An arginine stands out on this target: it sits in a helix, and the starting binder sets both acidic and aromatic side chains against it. The target is the damage-inducible protein DinB from an unclassified member of the Acidobacteriota, and the binder is a minibinder of 81 residues.

Target sequence: MNLAYDELLRYTSAERDKWRRWLTTNPSAMEAPVQPDGRLPTVGRLIDHIFLVERRHLQRLTGDRLSDSTGLTANNVPPLFDYGASVRRELEQYVGELDDDVADQVRTFEVREQQWPMTPRKLLFHILVHEIRHWAQIALAVRLAGFEPPGDHDLFYSKALR
Starting binder sequence: FSEDDIEADGSAVGALFRPLYRVLKPLADAYADDDDEDNYYADMLGSLELIYRHYRARGQSRDAEREAIRDMREVLAQFGL

Modelled complex:
Amino acid sequence: MNLAYDELLRYTSAERDKWRRWLTTNPSAMEAPVQPDGRLPTVGRLIDHIFLVERRHLQRLTGDRLSDSTGLTANNVPPLFDYGASVRRELEQYVGELDDDVADQVRTFEVREQQWPMTPRKLLFHILVHEIRHWAQIALAVRLAGFEPPGDHDLFYSKALR
Amino acid sequence: FSEDDIEADGSAVGALFRPLYRVLKPLADAYADDDDEDNYYADMLGSLELIYRHYRARGQSRDAEREAIRDMREVLAQFGL
């Protein structure tokens, strides 16, 4: 595992801590609309999706059976973020034990009922890039719903990296 | 809002959103059967639709127009456009 992935893990973990603290004091923001007529209609459902996607991709990497859901209602901040933290600890353990040549060996992964040739390294980066994109959607959604979201989300301003 | 509302919207926001909607909606629909995985086009379109909905709810004022155009450009940048 190269240095850059570890730094993205720190950045994304710090952003999650910021969002958890803010949502704990602004719990109604969990109901803010994102895609009202879509599959991820609210902020809470989008956060649930972030964590479930991380879980499912990690399960693909380890060869475990894919989880179908988090089993959560996605409207209660502590259980949802505890779920995300648990998945993140497992991801960090996997990455810490991953050999570089295994990470660079092309495998076939089944995603969306299709077979995708890619390296474990590519899938690992997708997990974090996917999360970063969705936090940007969440920041937009809570602001449009009339909240003052936590600021300084951009990596440029993050203190999790130097 | 409806597709007719988008087509009839003579504002600068309508002019920006309409071509994006026309391109993105079919692409989002083409991937709509994936219930638990990402749909890149649906995510982008969903953010743009949320901005447009907010813009219309504010009575399409000059301030709402300026903010909507800024927000739509930011969404496009986030998706690499």

That arginine is the target's R133. The binder's D38 and D43 form salt bridges with it, while Y40 and F79 pack against it. Nearby lie more target arginines, a group of histidines (H49, H130, H134) and a greasy patch formed by P33, L140, A141 and L144. No laboratory measurement supports what follows: the structures and the outcomes are all computed. Each trial makes its substitutions in the binder and is compared with the reference, the best design so far, which at first is the starting binder.

I wonder if you could help me understand the effect of S to N at position 47, Q to G at position 60, R to D at position 70 and F to Y at position 79 on how well the binder recognises the target. Predicted recognition looks essentially the same, so the reference stays. On helix 3, S47 only grazes the target's Q137 and L140, whereas N47 hydrogen-bonds to Q137 and packs on L140. On helix 4, D70 removes a positive charge that sat close to the target's R143, and Y79 still packs on R133. Loop residue 60 touches nothing either way. Meanwhile the binder's E37 loses its contacts with the target's R39, R56 and R60, though D33 and D34 pick up R39. Gains and losses may simply offset each other.

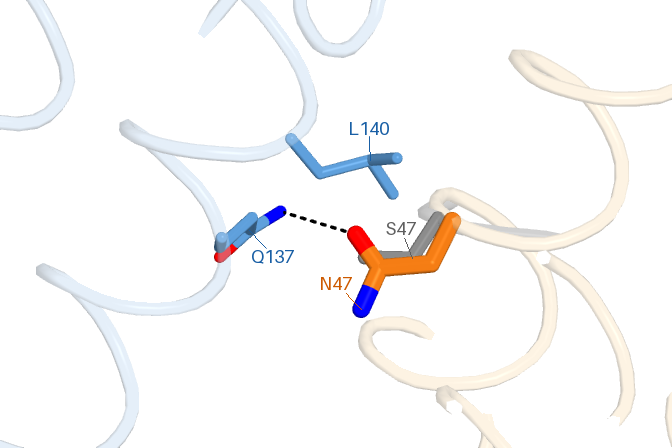
Close-up of S to N at position 47, with the old side chain in gray, the new one in orange and the target's Q137 and L140 in blue. Dashes in these pictures mark polar contacts in a single prediction; the text counts only contacts that most of the models share.

Say what D to Y at position 34, L to N at position 50, Q to M at position 78 and F to W at position 79 do to the interaction with the target. They are predicted to loosen it, and the reference stays. On helix 3, L50 packs on the target's P33, A141 and L144; N50 keeps L144 and hydrogen-bonds to the backbone of P33. Y34 and W79 hold the packing of their predecessors, on R112 and R133, and M78 gains packing on A136. Elsewhere, R53 loses its salt bridge with the target's D37. A polar amide in a greasy pocket is a plausible cost, but this trial cannot separate it from the other changes.

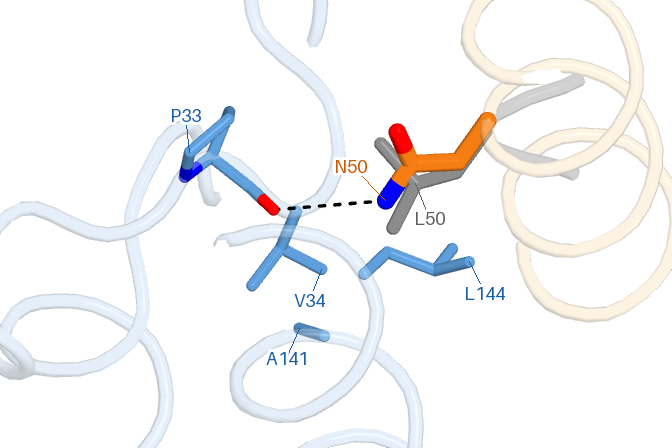
Close-up of L to N at position 50, with the target's P33, V34, A141 and L144.

Would one anticipate the variant with I to V at position 6, S to D at position 47, E to D at position 74 and Q to N at position 78 to bind the target less well than the reference? No; better binding is predicted, and this variant becomes the new reference. D47 hydrogen-bonds to the target's Q137 and packs on Q137 and L140, where S47 made only slight contact. On helix 4, the side chain of N78 hydrogen-bonds to the backbone of R133, and the unchanged F79 now also packs on Q137. Position 6, on helix 1, is away from the interface, and D74 gives up a light touch on R143. The new polar contacts at 47 and 78 may both help; nothing here tells them apart.

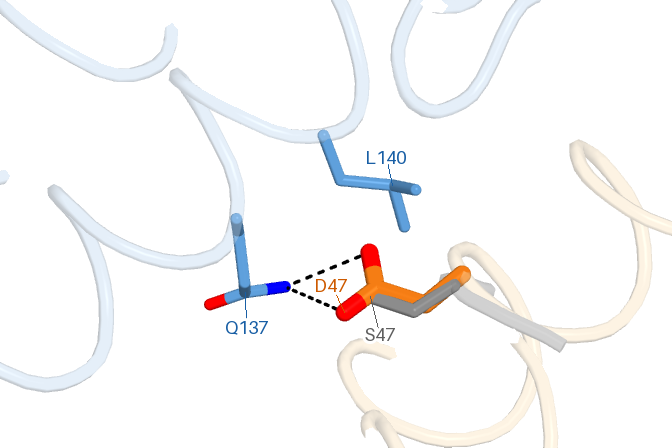
Close-up of S to D at position 47, with the target's Q137 and L140.

Would D to L at position 36, E to Y at position 37, N to L at position 78 and F to H at position 79 disrupt binding to the target? Yes, binding is predicted to weaken, and the reference stays. In the loop, D36 has a salt bridge with the target's R39 and a hydrogen bond to H49; L36 packs on R56 and D68 instead. E37 bridges R56 and R60, while Y37 keeps only a hydrogen bond to R56 alongside its packing. L78 loses the bond to the backbone of R133 but packs on R133 and A136, and H79 hydrogen-bonds to R133. Removing two acids that face arginines is a likely reason, though not an isolated one.

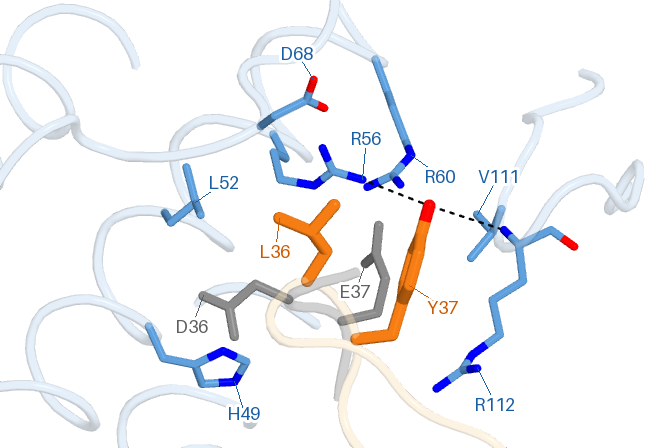
Close-up of D to L at position 36 and E to Y at position 37, with the target's H49, L52, R56, R60, D68, V111 and R112.

I wonder if you could help me understand the effect of N to R at position 39, D to T at position 47, L to H at position 50 and D to N at position 71 on how well the binder recognises the target. Predicted recognition suffers badly, and the reference stays. In the reference, N39 lies lightly against the target's R39 and R112, D47 bonds to Q137, L50 fills the greasy patch, and D71, on helix 4, packs on L140 and forms a salt bridge with R143. The model cannot place the variant reliably, so its new contacts are unknown. One suspicion is charge: the binder gains a positive residue and loses two negative ones beside a target rich in arginine.

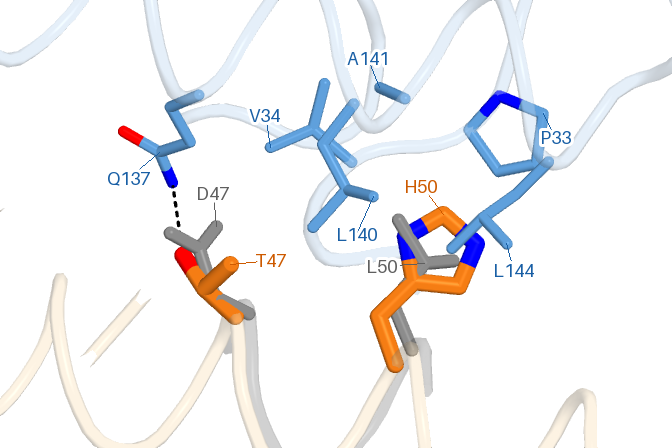
Close-up of D to T at position 47 and L to H at position 50, with the target's P33, V34, Q137, L140, A141 and L144.

Say what D to L at position 38, A to Y at position 42, D to Q at position 43 and L to Y at position 50 do to the interaction with the target. They are predicted to loosen it severely, and the reference stays. Loop residue D38 hydrogen-bonds to the target's H49, H130 and H134, and D43 to Q35; A42 merely brushes Q35, and L50 packs in the greasy patch. No trustworthy placement emerges for the variant. Leucine cannot replace the hydrogen bonds of D38, which may be part of the trouble.

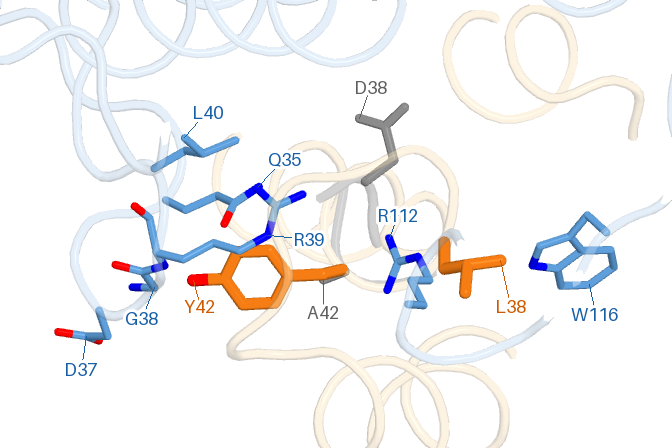
Close-up of D to L at position 38 and A to Y at position 42, the variant laid onto the earlier design's pose, with the target's Q35, D37, G38, R39, L40, R112 and W116.

Would one anticipate the variant with D to H at position 43 and D to H at position 47 to bind the target less well than the reference? Yes, much weaker binding is predicted, and the reference stays. Both residues lie on helix 3, where D43 hydrogen-bonds to the target's Q35, and D47 bonds to Q137 and packs on L140. The variant's pose is too uncertain to read. Histidine does not carry aspartate's negative charge, a plausible reason near so many arginines, but the two positions change together.

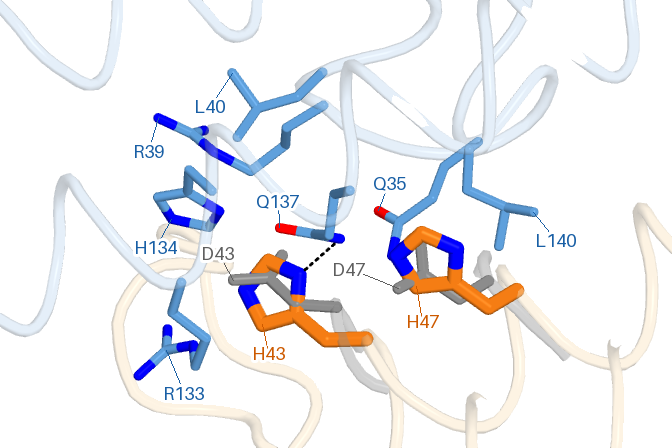
Close-up of D to H at positions 43 and 47, with the target's Q35, R39, L40, R133, H134, Q137 and L140.

Would D to R at position 38 and F to L at position 79 disrupt binding to the target? Yes, predicted binding is strongly disrupted, and the reference stays. D38 is the loop acid among the target's histidines, and F79 packs on R133 and Q137 from helix 4. Again the model commits to no pose. Turning a negative charge positive close to the target's R112 probably hurts, while the loss of the aromatic ring at 79 may add to it.

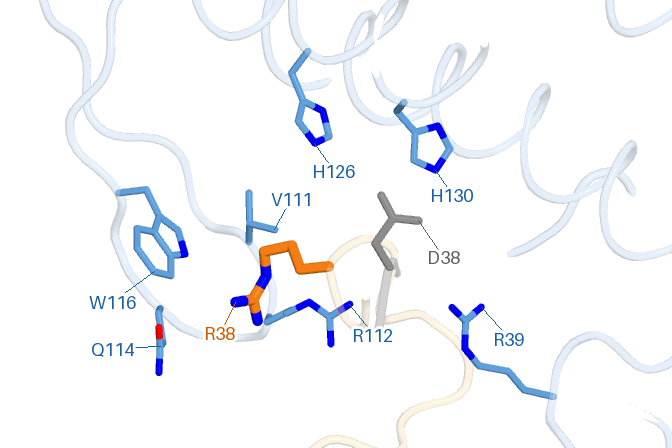
Close-up of D to R at position 38, the variant laid onto the earlier design's pose, with the target's R39, V111, R112, Q114, W116, H126 and H130.

I wonder if you could help me understand the effect of D to S at position 33 and A to V at position 42 on how well the binder recognises the target. Predicted recognition suffers, though not drastically, and the reference stays. Loop residue D33 only skims the target's R112, and S33 only skims R39; on helix 3, residue 42 stays in slight contact with Q35 throughout. These contacts do not explain the result. The lost negative charge near arginines is at most a possibility.

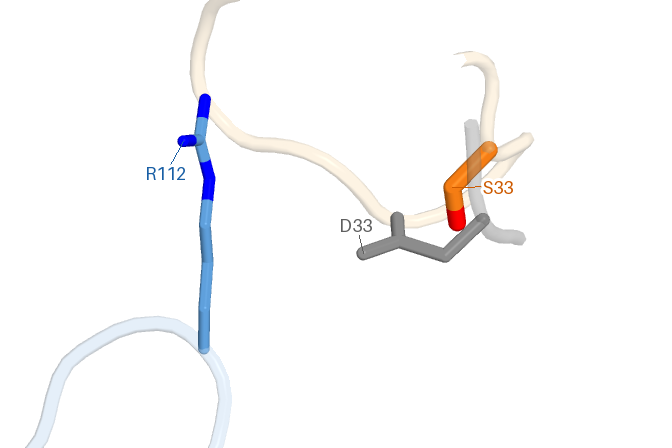
Close-up of D to S at position 33, with the target's R112.

Say what Y to G at position 31, D to E at position 35, D to V at position 36 and A to D at position 64 do to the interaction with the target. They are predicted to tighten it, and this variant becomes the new reference. In the loop, D35 touches nothing, whereas E35 forms a salt bridge with the target's R45, packs on L40 and hydrogen-bonds to H49 through its backbone. V36 gives up D36's contacts with R39, H49 and L52 for packing on R56, but also leaves the like charge of D48. Y31 loses a slight contact, and position 64 has none. The new charge pairing at 35 is a reasonable explanation, not a proven one.

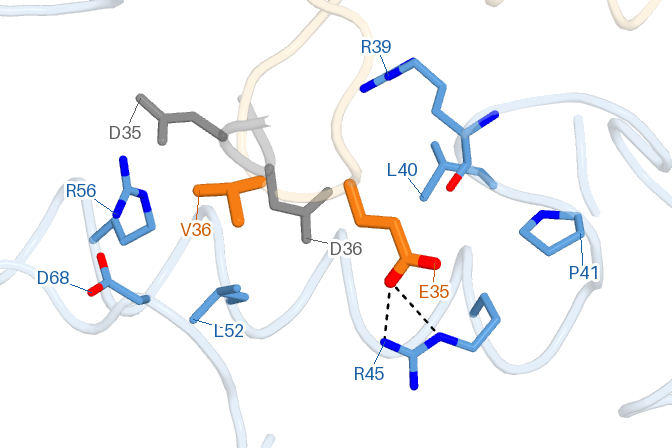
Close-up of D to E at position 35 and D to V at position 36, with the target's R39, L40, P41, R45, L52, R56 and D68.

Would one anticipate the variant with L to M at position 50 and F to A at position 79 to bind the target less well than the reference? Yes, far weaker binding is predicted, and the reference stays. L50 packs on the target's P33, A141 and L144, and F79 on R133 and Q137. With both replaced, the modelled complex has no dependable arrangement. Alanine offers far less surface than phenylalanine, which may matter most, although methionine's share remains unknown.

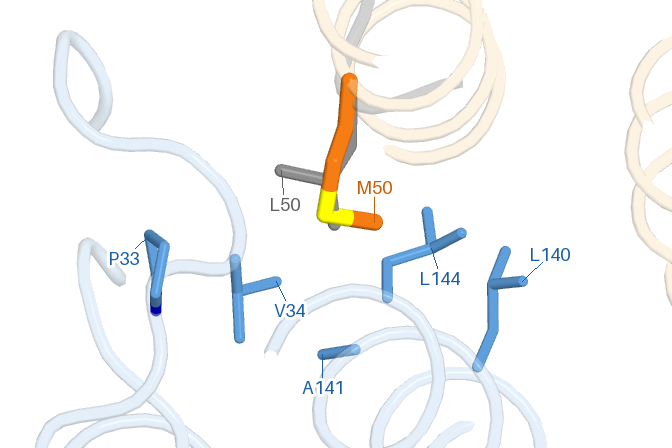
Close-up of L to M at position 50, with the target's P33, V34, L140, A141 and L144.

Would V to Y at position 36 and R to L at position 56 disrupt binding to the target? No, they are predicted to enhance it, and this variant becomes the new reference. V36 packs only on the target's R56, while Y36 reaches L52, R56 and D68. The binder's own residue 56, on helix 3, touches nothing before or after. On helix 4, E67 gains a salt bridge with R143 and D71 adds packing on L140, while H54 loses its hydrogen bond to the backbone of L144. Tyrosine's larger surface is the likeliest contributor, though the second substitution could act indirectly.

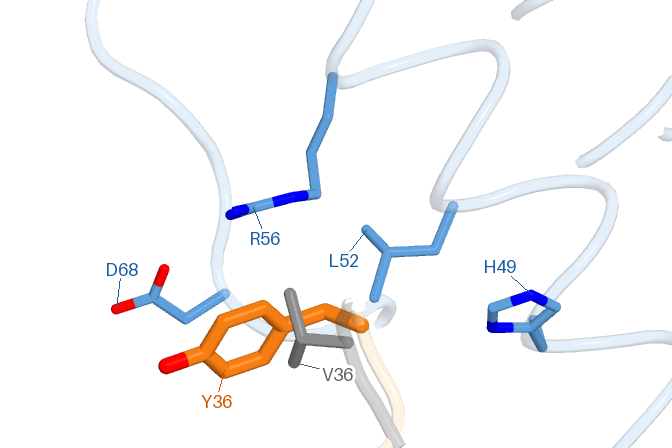
Close-up of V to Y at position 36, with the target's H49, L52, R56 and D68.

I wonder if you could help me understand the effect of A to K at position 32, Y to D at position 36, E to I at position 67 and F to Y at position 79 on how well the binder recognises the target. Predicted recognition suffers greatly, and the reference stays. D36 forms salt bridges with the target's R56 and R60, but the packing on L52 and D68 goes. I67 loses the salt bridge with R143, and the binder's E35 loses its bridge to R45. K32 drops a faint contact with R39 and R112, while Y79 keeps R133 and hydrogen-bonds to Q137. The new bridges apparently do not make up for what is lost, though no single change can be blamed.

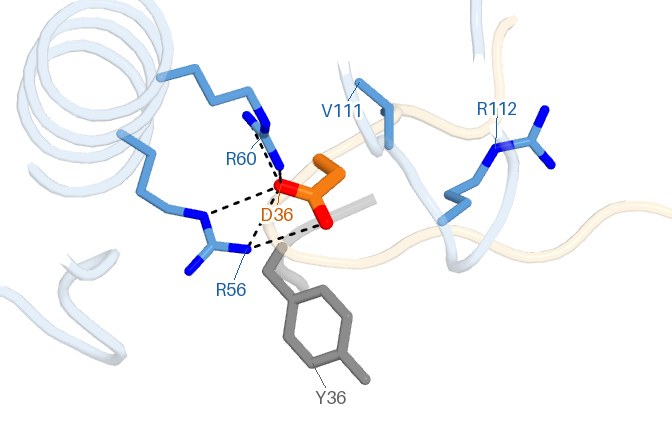
Close-up of Y to D at position 36, the old binder laid onto the new pose, with the target's R56, R60, V111 and R112.

Say what D to N at position 43, D to E at position 47, L to K at position 50 and D to N at position 71 do to the interaction with the target. They are predicted to loosen it drastically, and the reference stays. In the reference, D43 bonds to the target's Q35 and bridges R39, D47 bonds to Q137, L50 packs in the greasy patch, and D71 bridges R143. The variant's contacts cannot be read with any confidence. Lysine puts a charge where leucine met apolar neighbours, and two acids become neutral; either could contribute.

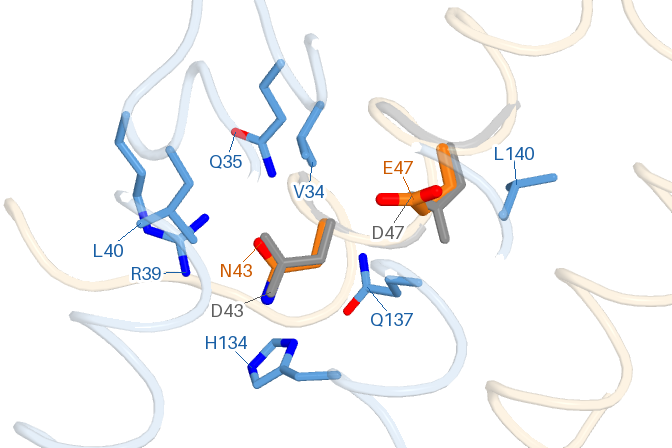
Close-up of D to N at position 43 and D to E at position 47, the variant laid onto the earlier design's pose, with the target's V34, Q35, R39, L40, H134, Q137 and L140.

Would one anticipate the variant with E to M at position 67 and D to S at position 71 to bind the target less well than the reference? Yes, much weaker binding is predicted, and the reference stays. On helix 4, E67 and D71 both form salt bridges with the target's R143, and D71 also packs on L140. M67 and S71 make no steady contact with the target. Losing both negative charges opposite R143 fits the result, but how much each one matters is left open.

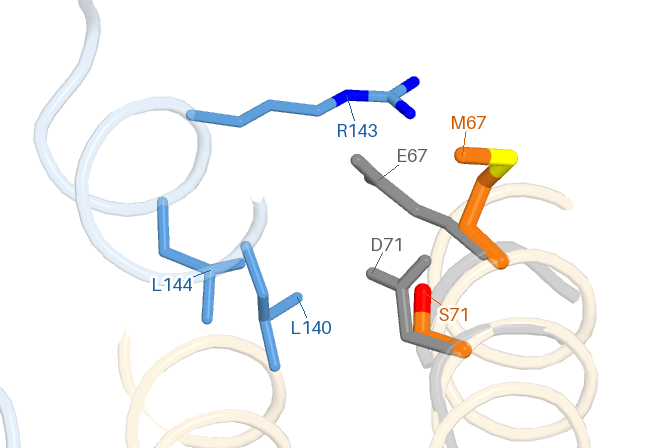
Close-up of E to M at position 67 and D to S at position 71, with the target's L140, R143 and L144.

The best design overall is therefore the one with Y36 and L56, predicted to bind far better than the starting binder.

Final binder sequence: FSEDDVEADGSAVGALFRPLYRVLKPLADAGADDEYEDNYYADMLGDLELIYRHYLARGQSRDDEREAIRDMRDVLANFGL

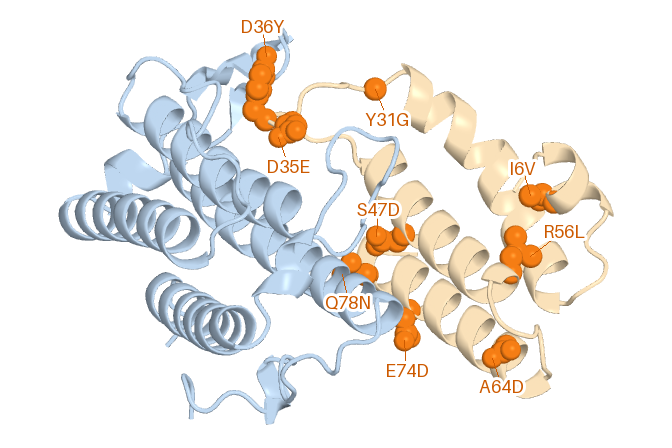
The whole final complex, with the target in pale blue, the binder in pale orange and the side chains that differ from the start as orange spheres.

What does this target want from a binder? Every trial changes more than one residue, so these lessons are what the predictions favor, not proof for any position. They favor acids facing the target's arginines and histidines: D38 by the histidines, E35 by R45, E37 by R56, D43 by R39, and E67 and D71 by R143. Every trial that replaces D38, D43, E67 or D71 ranks far worse. At 47, aspartate is favored; asparagine costs nothing evident in place of the original serine, but threonine, histidine and glutamate appear only in variants that fare far worse than aspartate.

The greasy patch of P33, A141 and L144 calls for leucine at 50, since polar, charged, aromatic and even methionine replacements all come with losses. Position 79 suits phenylalanine against R133 and Q137; tyrosine is tolerated in one combination but sits in a failing one elsewhere. Position 36 favors tyrosine's broad packing, and 78 favors asparagine over methionine or leucine. The things to avoid are positive charge near the arginines, polar groups in the greasy patch, and the loss of several acids at once.